# An antibody Fv against the molybdopterin synthase sulfur carrier subunit

The target is the sulfur carrier subunit of molybdopterin synthase from Puniceicoccus, a small protein that supplies sulfur for molybdenum cofactor synthesis.

Target sequence: MNTVTILYFGLLKEEAGVTEETISTELTTVSALYHNRATEHEISFPENSLKFARNEVFCDQHERINHGDTVAFMPPMAGG

Starting Fv: VH: QVQLQQSGPELEKPGASVKISCKASGYTFTDYDMNWVKQSHGKSLEWIGLIDPEYIMKSYNQKFRGKATLTVDKSSSTAYMDLLSLTSEDSAVYFCAREVKETKALDYWGSGTPVTVSS VL: DIELTQSPAIMSASPGEKVTMTCSASSSDISIHWYQQKSGTSPKRWIYDNSKLFSGVPGRFSGSGSGNSYSLTISSVEAEDDATYYCQQIENEIGTFGSGTKVEIK

Here is the predicted structure of the unmutated complex.
Amino acid sequence: MNTVTILYFGLLKEEAGVTEETISTELTTVSALYHNRATEHEISFPENSLKFARNEVFCDQHERINHGDTVAFMPPMAGG
Amino acid sequence: QVQLQQSGPELEKPGASVKISCKASGYTFTDYDMNWVKQSHGKSLEWIGLIDPEYIMKSYNQKFRGKATLTVDKSSSTAYMDLLSLTSEDSAVYFCAREVKETKALDYWGSGTPVTVSS
Amino acid sequence: DIELTQSPAIMSASPGEKVTMTCSASSSDISIHWYQQKSGTSPKRWIYDNSKLFSGVPGRFSGSGSGNSYSLTISSVEAEDDATYYCQQIENEIGTFGSGTKVEIK
Repeated sequence: MNTVTILYFGLLKEEAGVTEETISTELTTVSALYHNRATEHEISFPENSLKFARNEVFCDQHERINHGDTVAFMPPMAGG
Repeated sequence: QVQLQQSGPELEKPGASVKISCKASGYTFTDYDMNWVKQSHGKSLEWIGLIDPEYIMKSYNQKFRGKATLTVDKSSSTAYMDLLSLTSEDSAVYFCAREVKETKALDYWGSGTPVTVSS
Repeated sequence: DIELTQSPAIMSASPGEKVTMTCSASSSDISIHWYQQKSGTSPKRWIYDNSKLFSGVPGRFSGSGSGNSYSLTISSVEAEDDATYYCQQIENEIGTFGSGTKVEIK
């Protein structure tokens, strides 16, 4: 079990209904974490449309998560 | 008019740290990512990393992880780069450059901050 | 990380000559940007998205390319074109510069 803090930005924040949450999980990747939270919050954005970060550094969906990590989900950046 | 004003020249000893600033004006600071670029004397440009000032998220060239740390202060529209554990290899001119989010082009550049690390 | 290989490293040209330099990428079909840097100054925005000129860039400059190969061409060089030209990309928030092509005008 790892304790992970999740940050939701932009429209993800609106869909999730929270800005931040802390959970205990056995999930080990950003991708698995996102799917778990998207199911819980009924988030409509597909994983491949988003940007992710771990501890304030951009990462891909395969990034491994560890105890005490902060993981950010960011919506797509529209042009202009 | 867009300007990126960098802090002045630095002279440091090995093992020290330095913090370089890049003050942005003439645009909405959070609408553009800020990039940092190294150029050693007589050498090519080397990408260090970027910071998204909207989300405060960073990306680093692997070569500079543990060497460079990127931060911003939204209230002053200023980007910072800390260089840690300086060696003579860190002697260079360091540029900040604004990135257009839709094209990823670096459209405005600072004048550069020379850093000299004595041997 | 995407590698960008520029060639030639150095070239000489006389005013009025056509020059072409290349930037080869390790990944296909990316967006390449070009910057001009004169001695002792900051780089300047020049070309973006492979072929689009920034405002104020003389019309004698053009960019082209696709796949793994991109080029910058000066149709008729002028003395003010004496500079180093760098190609650059930022895919997936990881940037890379080519090593530059230095153009010397005689």

The site combines the target's strand residues F9, K51, A53, A72 and M74 with loop residues G10 and E56 to F58, and with P75 and M77 to G80 in the C-terminal tail. Numbering runs sequentially along each chain, and binder residues are marked VH or VL. All structures here are models, and every effect on binding is predicted from them rather than measured.

Each design is compared with its parent, the best design up to that point.

## CDR-H2 and the surface around target F9 and E56

Carrying VH Y55->G, the complex is predicted to be far less stable than the parent. The tyrosine lies against target F9, M74 and M77, whereas the glycine variant has no reliable binding pose. Removing the ring probably leaves this hydrophobic patch uncovered and loosens the loop.

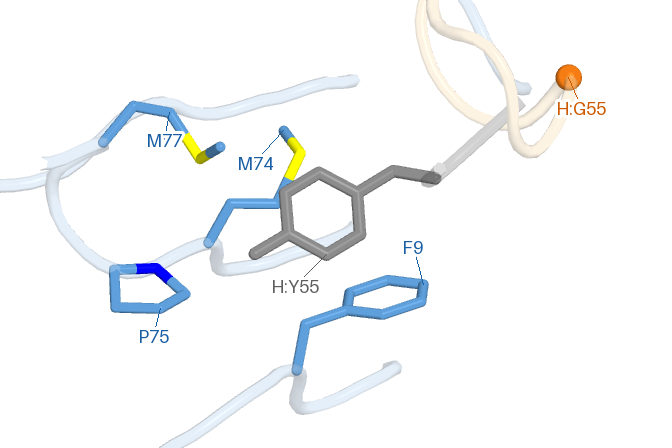
VH Y55->G laid onto the parent's pose near target F9, M74, P75 and M77, with the old side chain gray, the new one orange and target residues blue. The close-ups each come from a single predicted structure, whose polar contacts are dashed; the description keeps to bonds found in a majority of the models.

For the VH K58->R variant, the interface is predicted to bind better, and this becomes the parent. Both residues form backbone hydrogen bonds with target E56 and F58, plus a salt bridge to E56. Since the partners are unchanged, the gain may come from geometry: arginine's flat guanidinium group offers a carboxylate more ways to hydrogen bond.

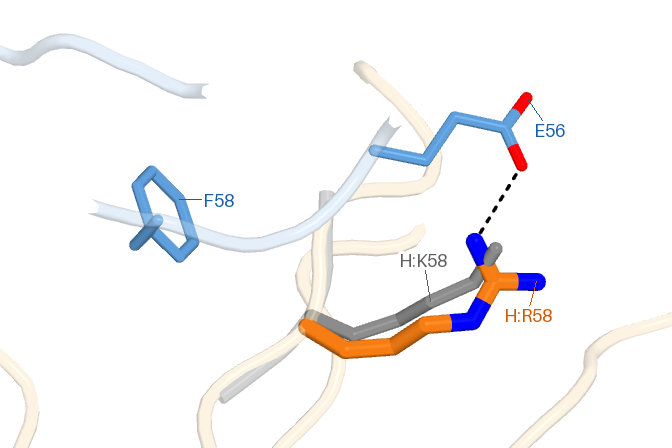
VH K58->R beside target E56 and F58.

Combining VH D52->Y, Y55->R and R58->F makes predicted binding far weaker. In the parent, VH D52 rests on target F58, VH Y55 covers F9 and M74, and VH R58 pairs with E56. The variant has no dependable pose. It puts a charge on the hydrophobic patch and removes a salt bridge partner, but neither change can be blamed alone.

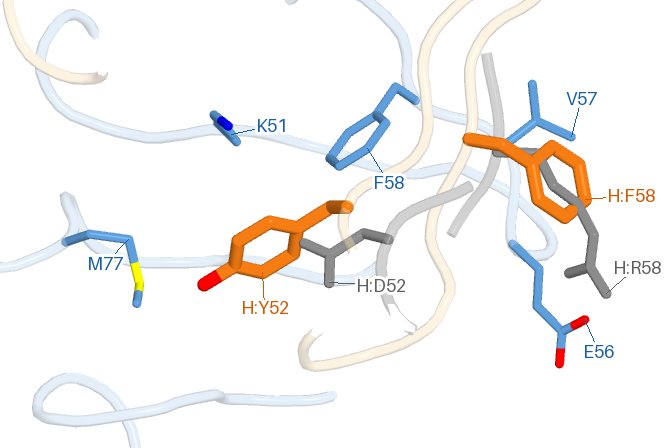
VH R58->F and D52->Y near target K51, E56, V57, F58 and M77.

In the screen, VH L50->E, D52->Y, Y55->M and E102->Y are together predicted to weaken binding greatly. VH L50 and E102 only graze target F58 and M77, respectively, so the more substantial contacts at stake belong to VH D52 and Y55. No convincing pose emerges. Methionine is hydrophobic but lacks a flat ring, which is one possible cause among several.

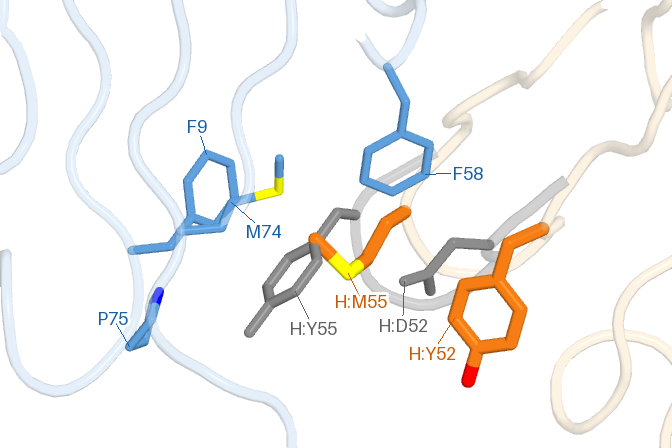
VH Y55->M and D52->Y near target F9, F58, M74 and P75.

With VH R58->N, the modelled complex is much less stable than the parent and has no well-defined pose. Asparagine is short and neutral, so it cannot reproduce the salt bridge to target E56. Its backbone could in principle make the same hydrogen bonds, but that appears insufficient here.

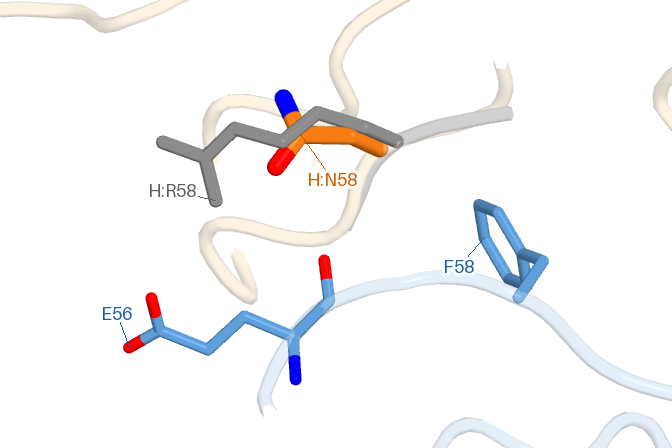
VH R58->N beside target E56 and F58.

## CDR-H1, CDR-H3 and the loops around CDR-H2

The VH Y32->F variant is predicted to bind about as well as the parent, which stays in place. Neither ring makes steady contact with the target, so the hydroxyl appears dispensable in this background.

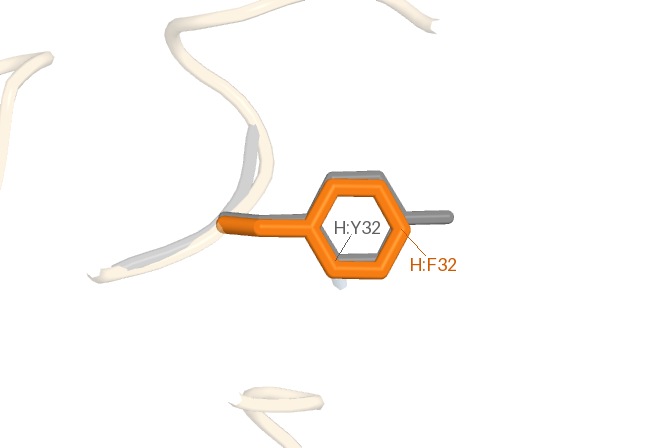
VH Y32->F, with no target residue close enough to be drawn.

VH Y55->F, S59->D and K101->Y with VL E93->R make computed binding far weaker, leaving no trustworthy pose. Phenylalanine retains the ring that covers target F9 and M74, but the other substitutions alter a light touch on F58 by VH S59 and packing on M77 by VH K101. VL E93 lies against target K51 and F58 and forms a salt bridge with K51. Arginine there would face a like charge, a plausible but unisolated cause.

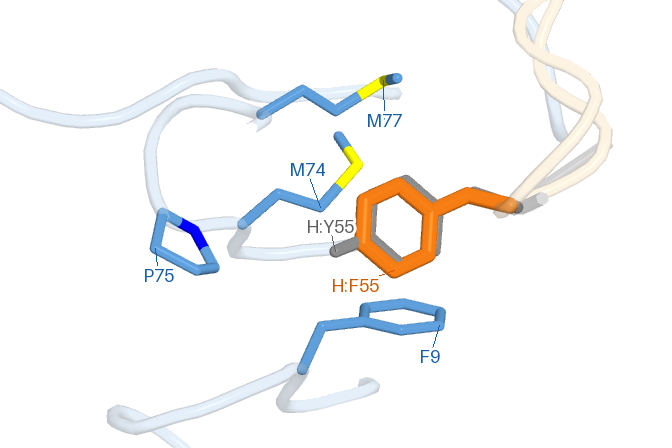
VH Y55->F near target F9, M74, P75 and M77.

The set VH M34->I, E54->L and R58->K with VL E93->G is predicted to weaken binding sharply. No pose can be assigned with confidence. VH M34 and E54 have no steady target contacts, and lysine at VH 58 supports a salt bridge in the starting design. Suspicion therefore falls on VL G93, which can neither pair with target K51 nor pack against F58, although indirect effects remain possible.

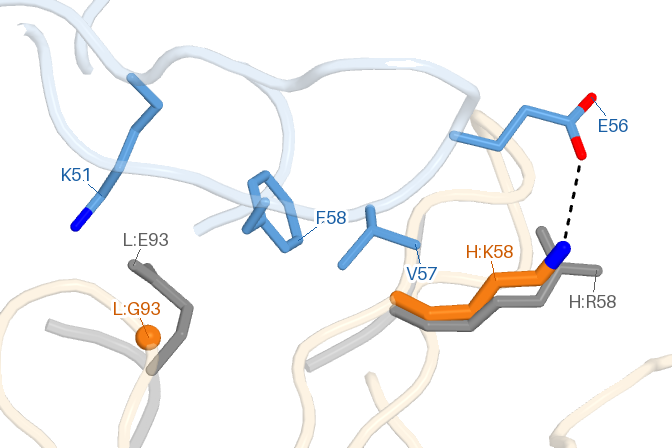
VH R58->K and VL E93->G near target K51, E56, V57 and F58.

Carrying VH Y55->N, M57->V, R58->Q and K104->R, the complex is predicted to be far less stable, and its pose is unresolved. VH M57 normally reaches across target F9, A53, E56, F58 and M74, a span that valine is probably too short to cover. The ring at VH 55 and the charge at VH 58 also go, while VH 104, near target K51 in the parent, stays positive.

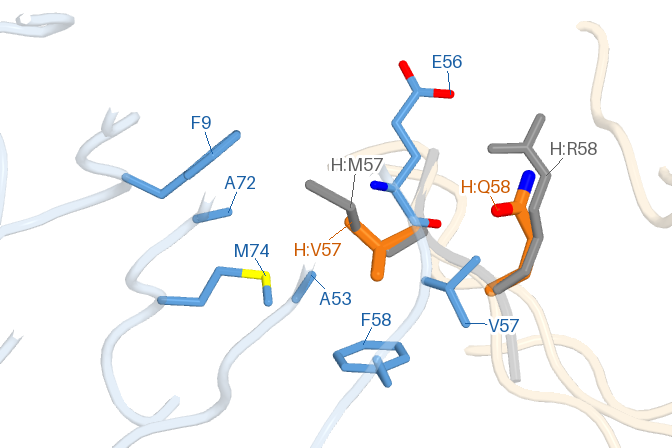
VH M57->V and R58->Q among target F9, A53, E56, F58 and M74.

For VH K101->H, the modelled interface binds about the same, so the parent is retained. Lysine packs against target M77, while histidine only brushes A78, G79 and G80. That particular lysine contact seems to be replaceable.

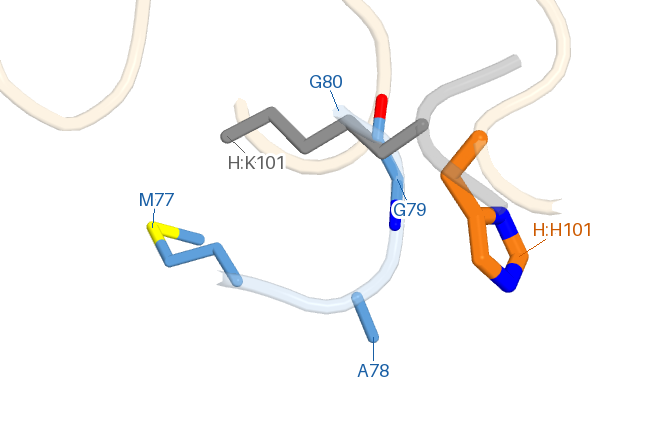
VH K101->H beside target M77, A78, G79 and G80.

VH D33->N, I56->V and V100->T make predicted binding stronger, and all three carry forward. VH 33 and 100 have no steady target contact before or after, and VH 56 just skims target E56 either way. Elsewhere, the close approach between VH K104 and target K51 disappears. Relieving that repulsion could explain the gain, but it cannot be traced to one substitution.

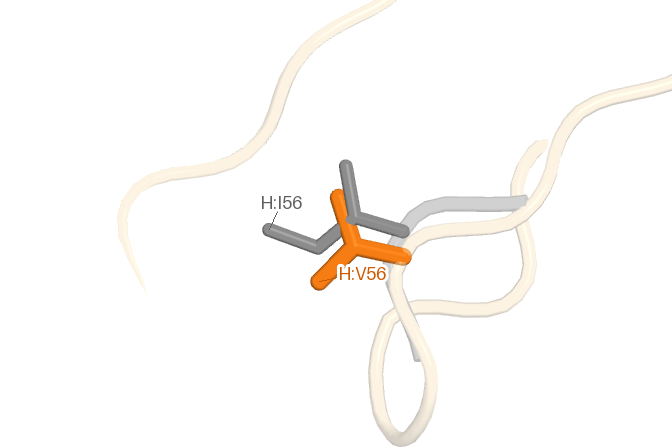
VH I56->V, with no target residue close enough to be drawn.

## The charged contacts at target K51 and E56

Together, VH D52->N and Y55->D with VL E93->L are predicted to weaken binding severely, with no credible pose. Besides altering VH 52 against target F58, they put a carboxylate where tyrosine covers F9 and M74. Leucine at VL 93 might still pack on F58, but it cannot balance the charge of target K51.

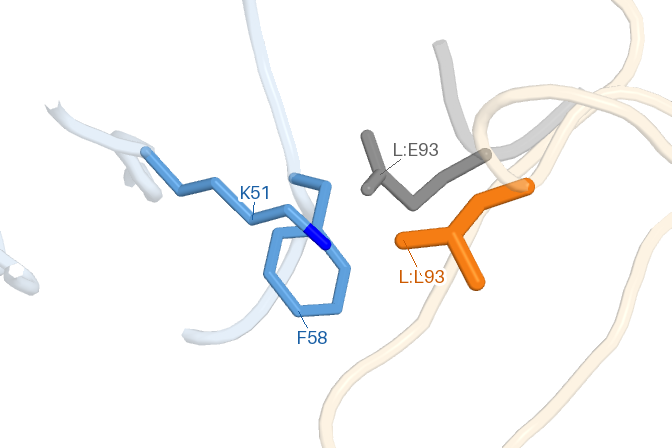
VL E93->L beside target K51 and F58.

With VH R58->S, the complex is predicted to be less stable than the parent. The backbone hydrogen bonds to target E56 and F58 survive, but the salt bridge gives way to a hydrogen bond with the E56 backbone. VH S59 also gains packing on F58. These contacts may explain why serine holds a pose where asparagine does not, though they apparently fall short of replacing the charge pair.

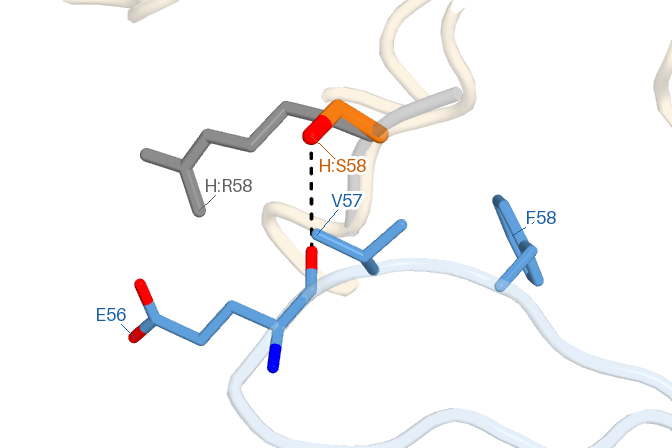
VH R58->S beside target E56, V57 and F58.

The VH R58->D variant is predicted to bind far worse, and the model cannot place it reliably. Aspartate removes the salt bridge and brings a negative charge toward target E56, so attraction probably turns into repulsion.

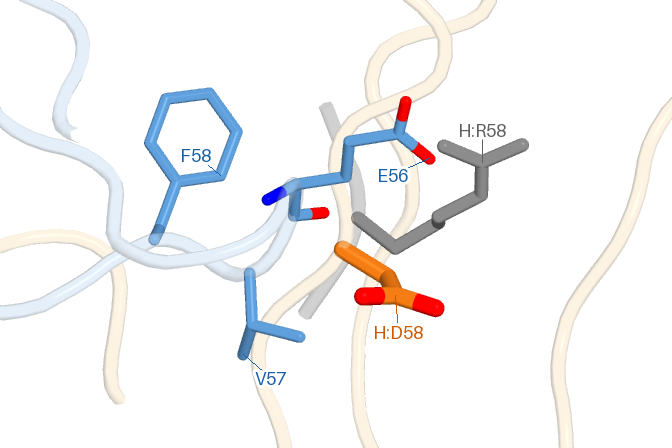
VH R58->D beside target E56, V57 and F58.

VH R58->K makes predicted binding weaker. Lysine keeps both the backbone hydrogen bonds and the salt bridge to target E56, so the contacts alone do not distinguish it. Still, arginine is now favored over lysine in two backgrounds, suggesting that the shape of the charged group matters.

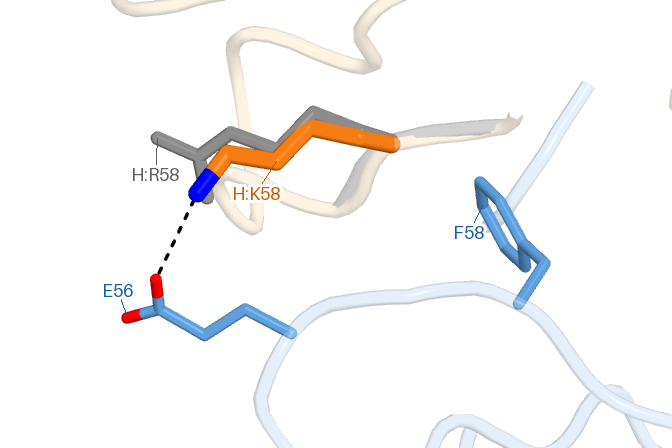
VH R58->K beside target E56 and F58.

## The surface between target F9, F58 and M77

VH D52->E and T103->I with VL S31->P and S51->T are predicted to strengthen binding, giving a new parent. Aspartate at VH 52 packs only on target F58, while the longer glutamate also reaches M77. The other three positions have no steady target contact in either design. Extra reach is the most visible explanation, though changes in loop shape could contribute.

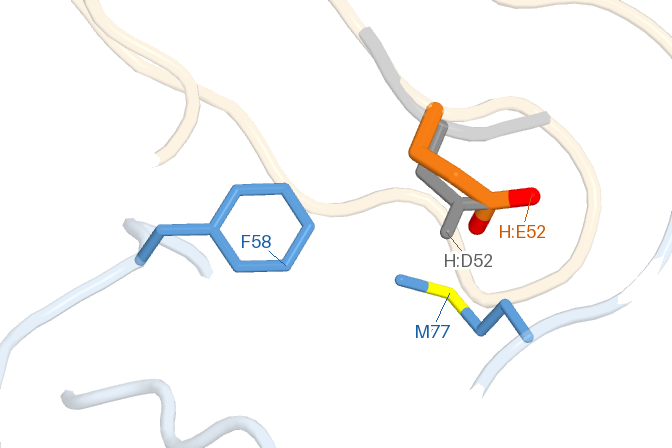
VH D52->E beside target F58 and M77.

Carrying VH M57->Y, the modelled complex is far less stable than the parent and lacks a settled pose. Methionine's flexible, unbranched chain fits among target F9, A53, E56, F58 and M74. A rigid, bulky ring probably cannot follow the same contour.

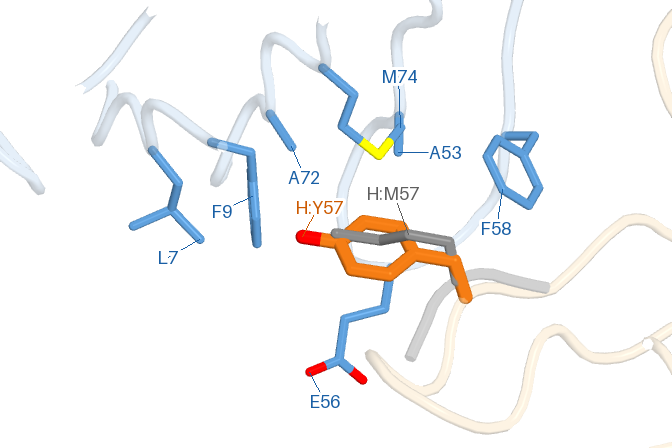
VH M57->Y among target F9, A53, E56, F58 and M74.

For VH E52->P, the interface is predicted to bind far worse. Proline still packs on target F58 and M77, and VH K101 even gains contact with G79, so the contacts do not explain the loss. Proline's restricted backbone and missing amide hydrogen may strain CDR-H2.

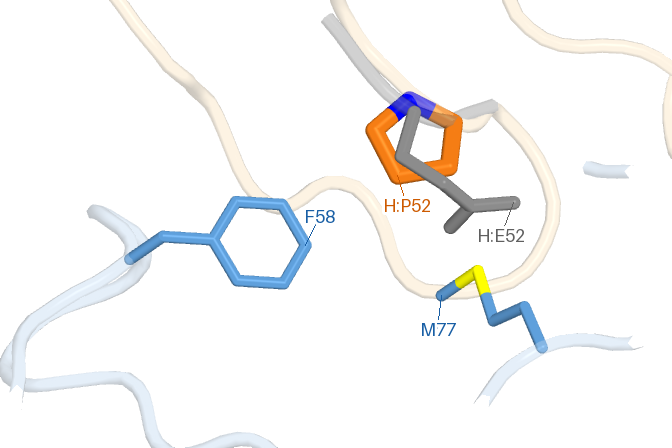
VH E52->P beside target F58 and M77.

## What this target wants from a binder

The best design carries VH D33->N, D52->E, I56->V, K58->R, V100->T and T103->I, plus VL S31->P and S51->T. It is predicted to bind far better than the starting Fv, with a confidently modelled interface.

Final Fv: VH: QVQLQQSGPELEKPGASVKISCKASGYTFTDYNMNWVKQSHGKSLEWIGLIEPEYVMRSYNQKFRGKATLTVDKSSSTAYMDLLSLTSEDSAVYFCARETKEIKALDYWGSGTPVTVSS VL: DIELTQSPAIMSASPGEKVTMTCSASSSDIPIHWYQQKSGTSPKRWIYDNTKLFSGVPGRFSGSGSGNSYSLTISSVEAEDDATYYCQQIENEIGTFGSGTKVEIK

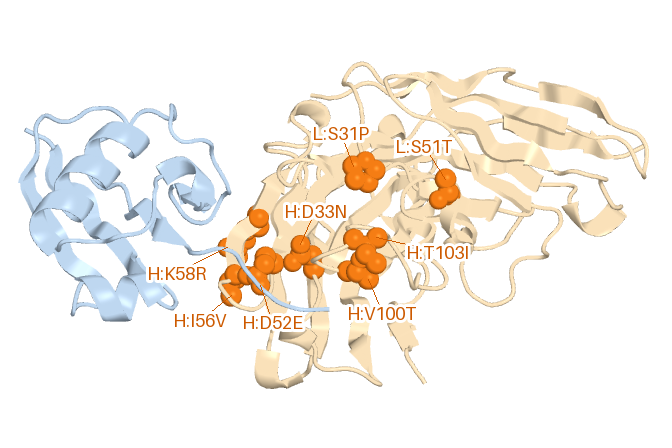
The whole final complex, with the target pale blue, the binder pale orange and side chains that differ from the start as orange spheres.

The predictions favor an interface centered on CDR-H2. It uses tyrosine at VH 55 over target F9, M74 and M77, flexible methionine at VH 57 between F9 and F58, and arginine at VH 58 to pair with E56 alongside the backbone hydrogen bonds.

They also favor glutamate at VH 52, reaching target F58 and M77, and at VL 93, opposite K51, although the evidence for both comes largely from combined substitutions. In the final model, target G80 makes backbone hydrogen bonds with VH D31 and K101 and packs against VH Y32 and T100. VH 32 and 101 each tolerate a substitution in an earlier parent.

The predictions argue against glycine at VH 55, a bulky ring at VH 57, proline at VH 52, and short neutral or acidic residues at VH 58. More tentatively, they favor keeping the binder's positive charges away from target K51.